Scientist: Which surface of the phage gp6-like head-tail connector protein does this minibinder cover? Here are the sequences.

Target: MTTEQKEKILKKVKKNAGIPETVTVYDERIEDLIPDAIIEMRTGGVPQSIIDEGSPAVITAISHYVCYEMAGDIGETKTANWHFAKFERKVFRLSLEQPGATMEGLV

Starting binder: SEAMQSFILGLQLKLVQALFEKVKDSMDPKDAAIVQQIFDAVAKGLGIKDGEIPKPADENPSFDDPKTPEQEKLGKLLEKAHLIVEKYLKMQ

Computed backbone of the complex, before any changes:
């Protein structure tokens, strides 16, 4: 993923976890988790080319995975599980997309 | 929804509490007292009992729902606590 896409993910995670923009202590952990999220998306059937497009849906999915891991880090299991369920739902929807296809591209 | 914003604030509270535990023994006692007072006020304002964050409804909540005025105040308090704790984390 590009530096710009990683920045969007960082901002999205901080928004979803309530972390103020001025607080930077989580930034390295968030960025380190992005590759882990991508691996899980690939395992769930999302093509790498779809992930590379970096659509809002992809960014949202990665952000849920990161929040899952961060809540898990502090033992907030219910919060972590909520985020993981949202992540899985996004992965399923993204796994149905084809690179460069429109919604009407299925024949 | 109001429930989604409370959920977000609850996670923020837990994140800064976890950071506070790492540095509280080395903090200036005045700063530690301020941070603890913020934690108590936010937990009360969120209705947290026994440390449990209320789970949002399992419908499609939005992270973009507007905060209530009270949620805005709690968010500003938590930001203050975060910045105080972050100051000490950077000293390590």
């Amino acid at each position: 993923m590009t530096t710009e896409q990683k920045e969007k993910i960082l901002k999205k995670v901080k928004k979803n976890a309530g972390i103020p923009e001025t607080v930077t202590v989580y930034d390295e952990r968030i960025e380190d988790l992005i590759p882990d999220a991508i691996i899980e998306m690939r395992t769930g059937g999302v093509p790498q080319s779809i992930i590379d497009e970096g659509s809002p849906a992809v960014i949202t999915a990665i952000s849920h995975y990161v929040c899952y891991e961060m809540a898990g880090d502090i033992g907030e299991t219910k919060t972590a599980n909520w985020h993981f369920a949202k992540f899985e739902r996004k992965v399923f929807r993204l796994s149905l997309e084809q690179p460069g296809a429109t919604m009407e591209g299925l024949v | 929804s109001e429930a989604m914003q409370s959920f977000i604030l609850g996670l923020q509270l837990k994140l800064v509490q976890a950071l506070f535990e790492k540095v509280k023994d080395s903090m200036d006692p005045k700063d530690a007292a301020i941070v603890q007072q913020i934690f108590d006020a936010v937990a009360k304002g969120l209705g947290i009992k026994d440390g449990e964050i209320p789970k949002p409804a399992d419908e499609n909540p939005s992270f973009d729902d507007p905060k209530t005025p009270e949620q805005e105040k709690l968010g500003k308090l938590l930001e203050k606590a975060h910045l105080i704790v972050e100051k000490y984390l950077k000293m390590q």

Colleague: It covers a helical face bearing the target's Ile74, Thr79 and Trp82, plus the loop from Gly18 to Val25 and neighbouring Tyr26. The binder uses its first and third helices and a long loop. Every structure and binding outcome here is a computed prediction, not a measurement.

Scientist: Take the starting binder as the reference. The first variant changes its Asn60 to Gly and His82 to Arg. Asn60 has no stable contact, while His82 rests on target Val23 and Tyr26 and hydrogen-bonds to that tyrosine. Does this strengthen or weaken the complex?

Colleague: It greatly weakens the predicted complex, leaving no reliable binding arrangement. Arginine may fit the histidine's site badly, or glycine may loosen the loop.

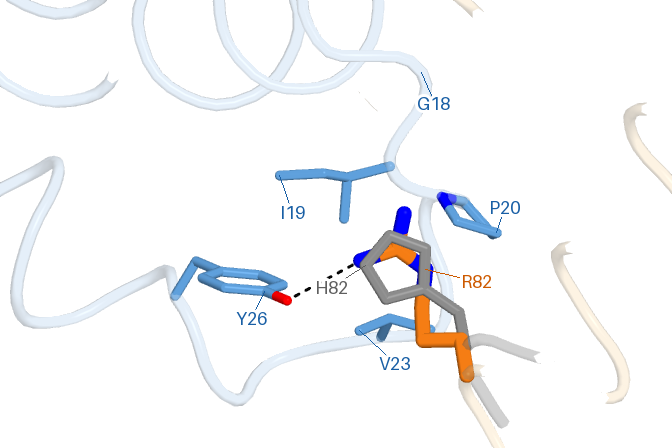
His82 to Arg near target Val23 and Tyr26, with the old side chain gray, the new one orange and target residues blue. These views use one predicted model apiece and draw its polar contacts as dashes; only those that persist from model to model count as bonds in the text.

Scientist: Assume Phe7 to Gln and Asn60 to Arg. Phe7 lies against target Thr79 and Trp82. Is binding predicted to drop?

Colleague: Yes. Gln7 only grazes Thr79, and Arg60 finds no lasting partner. Losing nonpolar cover on Trp82 is a plausible cause.

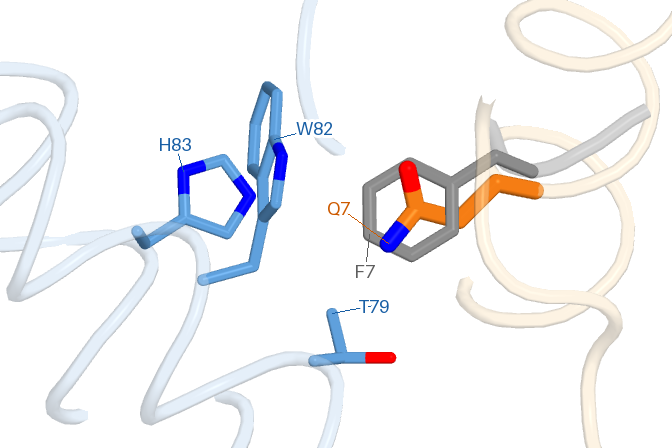
Phe7 to Gln beside target Thr79, Trp82 and His83.

Scientist: Gln12 hydrogen-bonds to the target's Gly18 backbone, and Asp64 forms a salt bridge with target Lys15. Do Gln12 to Leu and Asp64 to Asn make a better binder?

Colleague: No, a far poorer one by prediction, with no dependable pose. Leucine's side chain cannot hydrogen-bond and asparagine lacks the charge, so either swap could matter.

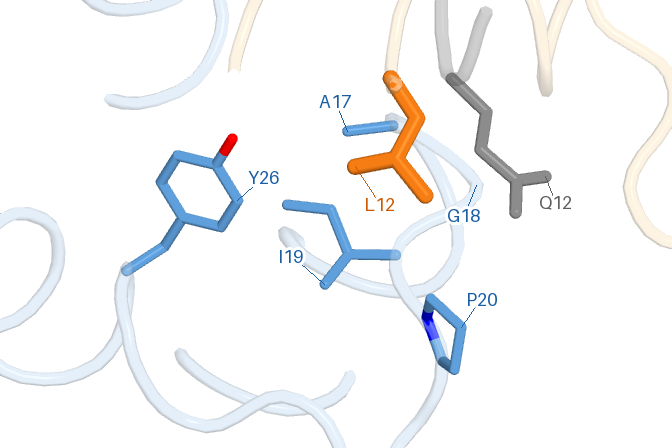
Gln12 to Leu near target Ala17, Gly18 and Ile19.

Scientist: Do Phe7 to His and Leu11 to Ile gain affinity? Phe7 touches target Thr79 and Trp82, and Leu11 touches Ala17 and Thr79.

Colleague: No, predicted affinity falls. Ile11 keeps its partners, but His7 loses Trp82. That again suggests position 7 prefers nonpolar chemistry, though isoleucine's branching could also disturb the helix.

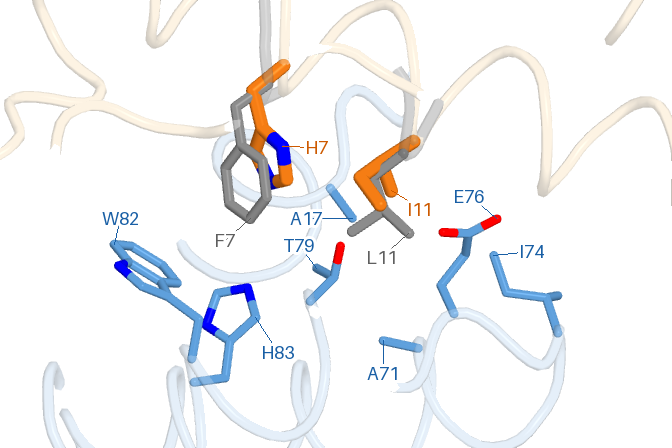
Leu11 to Ile and Phe7 to His near target Ala17, Thr79 and Trp82.

Scientist: Would Ile8 to Phe with Asn60 to Asp make binding worse or better? Ile8 brushes target Lys15 through Gly18, and Asn60 has no regular partner.

Colleague: Better, in the prediction, so this becomes the reference. Phe8 meets target His83, and Asp60 forms a salt bridge with Arg93. Binder Leu11 also shifts from Ala17 to Cys67 and Ala71. Both added packing and charge pairing may contribute.

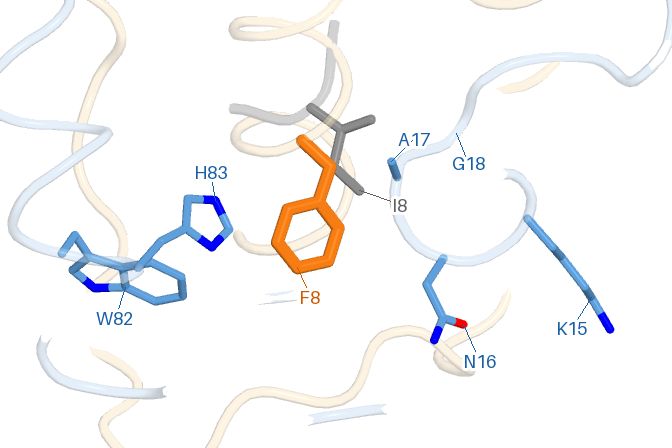
Ile8 to Phe near target Asn16, Trp82 and His83.

Scientist: Met4 leans on target Trp82. Does Met4 to Phe weaken or strengthen the grip?

Colleague: Neither, the modelled grip is essentially unchanged. Phe4 also leans on Trp82, apparently doing methionine's job, and Asp60 gains a bridge to target Arg89 without evident benefit.

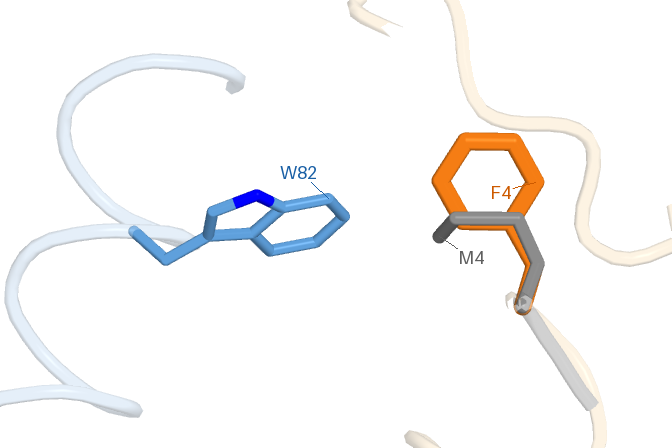
Met4 to Phe beside target Trp82.

Scientist: What do Met4 to Ile and Gln12 to Asp do to the complex? Met4 touches target Trp82, and Gln12 now touches Gly18 and bonds to Ala17's backbone.

Colleague: Its predicted strength stays about level. Ile4 loses steady contact, and Asp12 merely skims Gly18 and Ile19. Neither original contact seems essential.

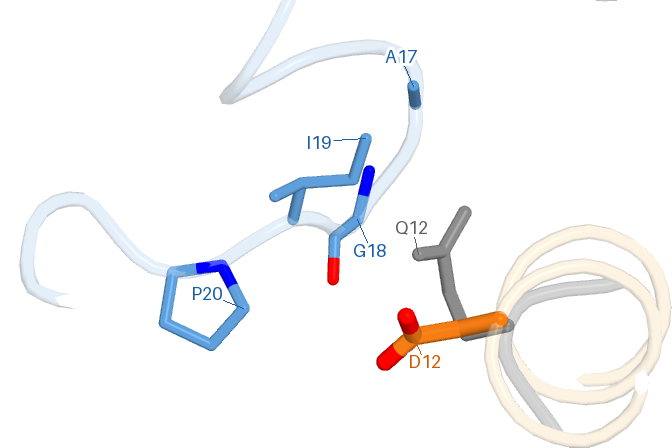
Gln12 to Asp near target Ala17, Gly18 and Ile19.

Scientist: Suppose Leu15 to Tyr and Phe63 to Lys. Leu15 contacts target Tyr26, Met70 and Ile74, while Phe63 nestles against Asn16, Thr60, Ser63 and His64. Does predicted binding drop?

Colleague: Yes, sharply. Tyr15 keeps its partners and adds hydrogen bonds, but Lys63 only grazes target Lys15. The vacated phenylalanine site looks costly, although the bulkier tyrosine may also displace the helix.

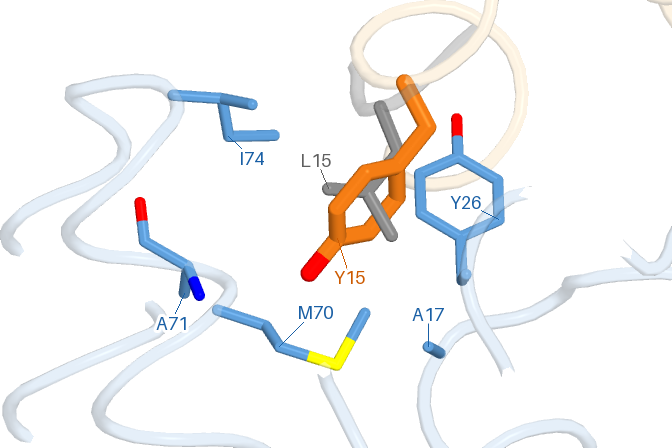
Leu15 to Tyr among target Tyr26, Met70, Ala71 and Ile74.

Scientist: Glu52 pairs with target Lys78, and Glu79 lies on Pro20 and hydrogen-bonds to Thr22. Do Glu52 to Leu and Glu79 to Gln beat the reference?

Colleague: No, predicted binding is much poorer. Leu52 loses the salt bridge, and Gln79 keeps Pro20 but loses the Thr22 bond. One or both carboxylates probably help hold the binder in place.

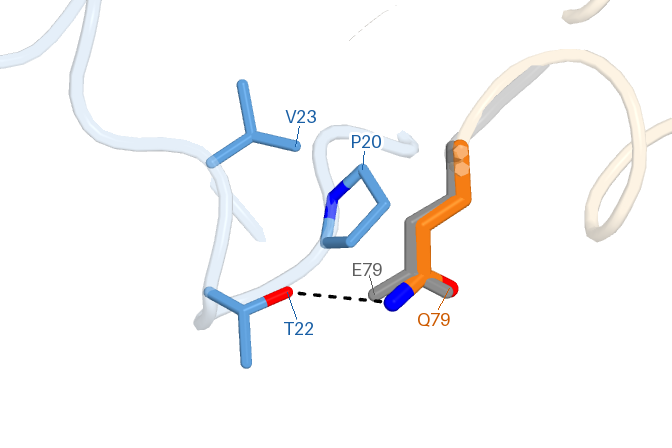
Glu79 to Gln beside target Pro20 and Thr22.

Scientist: Is Phe63 to Met with Asp64 to His an affinity gain? Phe63 fills the site by target His64, and Asp64 now just brushes Asn16.

Colleague: No, computed affinity decreases. Met63 keeps the same neighbours and His64 of the binder bonds to target Asn16, yet binder Glu86 loses backbone bonds to Thr24 and Val25. The local contacts don't explain the decline.

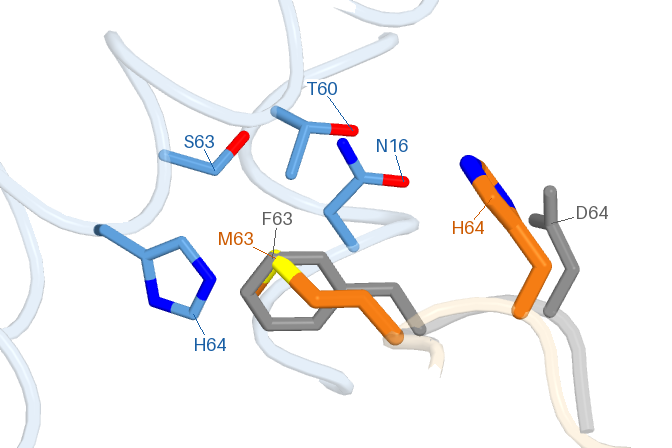
Phe63 to Met and Asp64 to His near target Asn16, Thr60, Ser63 and His64.

Scientist: Lys55 rests against target Trp82. Would Lys55 to Leu be worse or better?

Colleague: Better, as modelled, and it becomes the reference. Leu55 touches both Trp82 and Lys78, and the binder's loop gains backbone hydrogen bonds to Trp82 and Lys86. Leucine probably suits the tryptophan ring while removing a positive charge near target lysines.

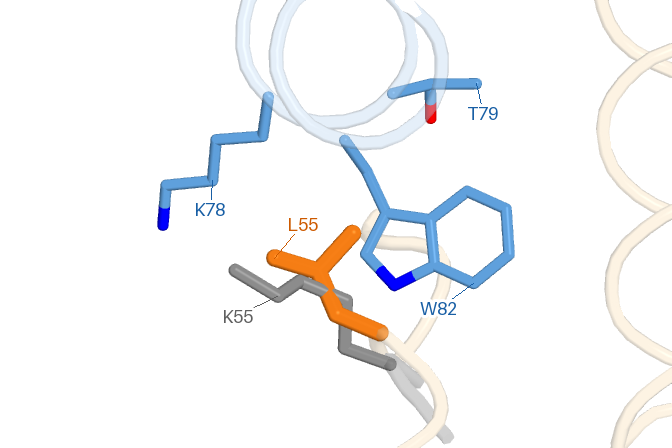
Lys55 to Leu beside target Lys78, Thr79 and Trp82.

Scientist: How do Phe7 to Met and Phe8 to Ile affect the grip? Phe7 now contacts target Thr79, Trp82 and His83, while Phe8 only skims Asn16 and His83.

Colleague: They strengthen the predicted grip, and both carry forward. Met7 keeps Trp82 and His83, and the restored Ile8 touches the target lightly. The loop loses those new backbone bonds, but Ile53, Leu55 and Phe63 reach target Glu76, Thr79 and His83, respectively. Slimmer nonpolar side chains may let it settle closer.

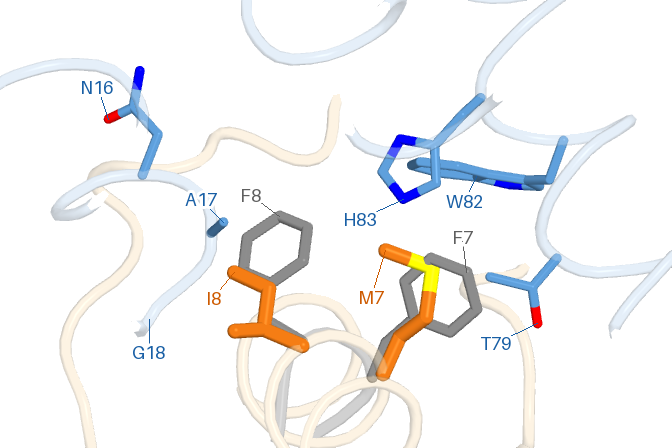
Phe7 to Met and Phe8 to Ile near target Asn16, Trp82 and His83.

Scientist: Glu79 touches target Pro20 and bonds to Thr22, which Leu83 also touches. Do Glu79 to Gly and Leu83 to His strengthen or weaken the complex?

Colleague: They weaken it greatly in the model. His83 of the binder bonds to Thr22 and reaches Val23, but Gly79 hardly meets Pro20. Glycine removes the carboxylate and tends to destabilize helices, making it a suspect.

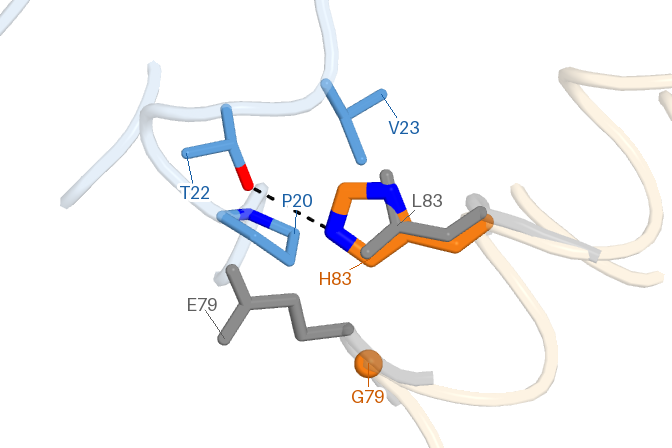
Leu83 to His and Glu79 to Gly near target Pro20, Thr22 and Val23.

Scientist: Assume Leu19 to Asp and Phe63 to Gln. Leu19 covers target Val25 and Tyr26, and Phe63 occupies its site by His64. Is a drop predicted?

Colleague: Yes, a large one. Asp19 bonds to Tyr26 but loses Val25, and Gln63 bonds to Asn16 but loses its other neighbours. The new hydrogen bonds apparently cannot repay the lost packing.

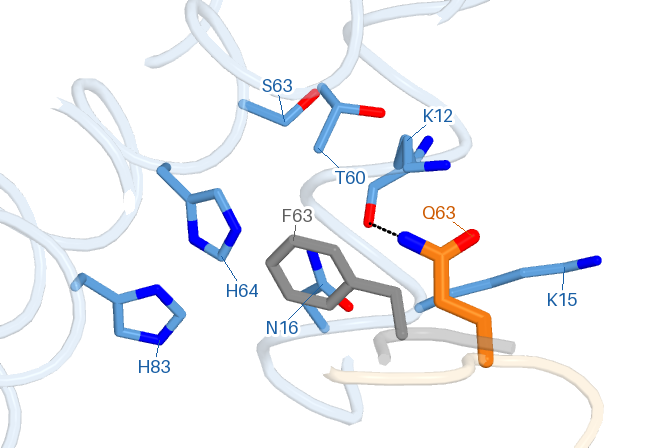
Phe63 to Gln near target Asn16, Thr60, Ser63 and His64.

Scientist: Leu15 sits against target Tyr26, Met70 and Ile74. Is the Leu15 to Ala variant a better binder?

Colleague: No, it is predicted to be on par. Ala15 keeps only Tyr26, while binder Met7 and Leu11 pick up Thr79, which may compensate.

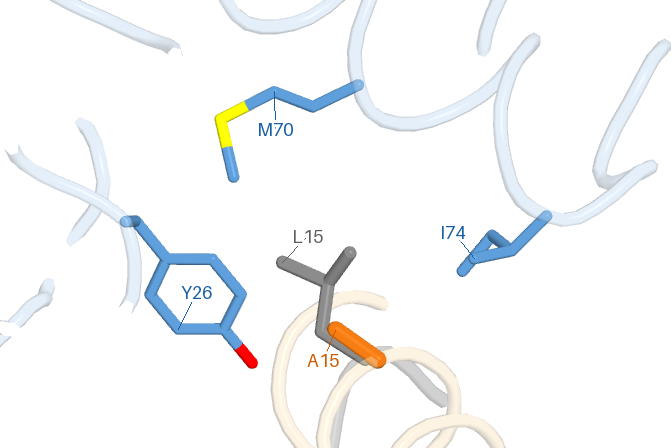
Leu15 to Ala near target Tyr26, Met70 and Ile74.

Scientist: Leu83 touches target Thr22. Does Leu83 to Lys raise affinity?

Colleague: No, predicted affinity is about the same. Lys83 bonds to Thr22's backbone, so a polar contact seems able to replace packing here.

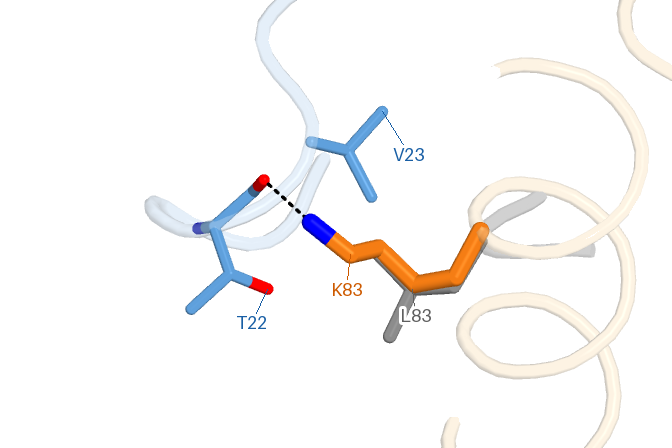
Leu83 to Lys beside target Thr22 and Val23.

Scientist: Lys14 forms a salt bridge with target Glu76, and Leu19 covers Val25 and Tyr26. Would Lys14 to Tyr with Leu19 to Gln be worse or better?

Colleague: Worse, by prediction. Tyr14 touches Glu76 without the charge pairing, and Gln19 keeps Tyr26 but loses Val25. Either loss could be responsible.

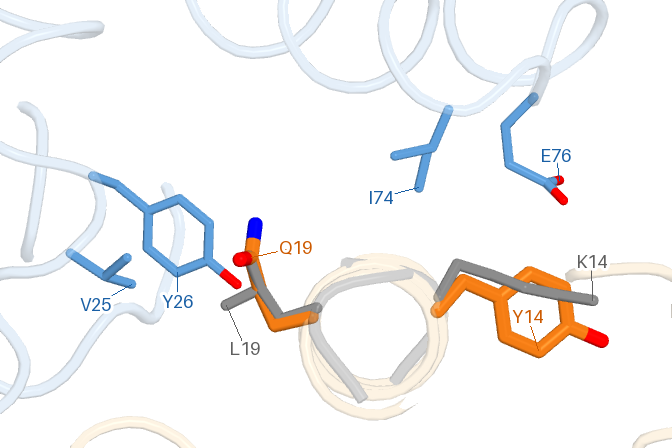
Lys14 to Tyr and Leu19 to Gln near target Val25, Tyr26 and Glu76.

Scientist: Which design is best overall?

Colleague: The one carrying Phe7 to Met, Lys55 to Leu and Asn60 to Asp. It is predicted to bind far better than the start, with a confidently modelled interface.

Final binder: SEAMQSMILGLQLKLVQALFEKVKDSMDPKDAAIVQQIFDAVAKGLGIKDGEIPLPADEDPSFDDPKTPEQEKLGKLLEKAHLIVEKYLKMQ

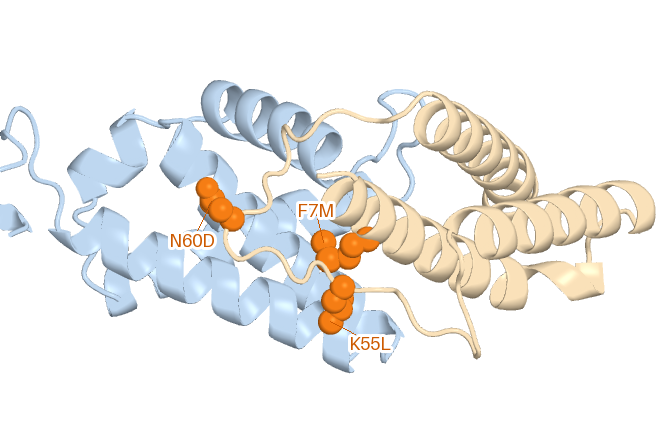
The whole final complex, with the target pale blue, the binder pale orange and side chains that differ from the start as orange spheres.

Scientist: So what does this target want from a binder?

Colleague: The predictions favor nonpolar cover on target Trp82 from binder Met7 and Leu55, with Leu55 the only gain traced to a single swap. They also favor Phe63 by target Asn16 and His64, and Leu19 over Val25 and Tyr26.

Among polar contacts, they favor keeping binder Lys14 with target Glu76, Glu79 with Thr22, and His82 with Tyr26. Binder Glu52 and Asp60 may help too, though all of these were changed only in pairs. Binder positions 4, 15 and 83 tolerate some variation. The changes to avoid appear to be polar side chains at 7, 19 and 63 and loss of the carboxylate at 79, even when the variant gains a hydrogen bond.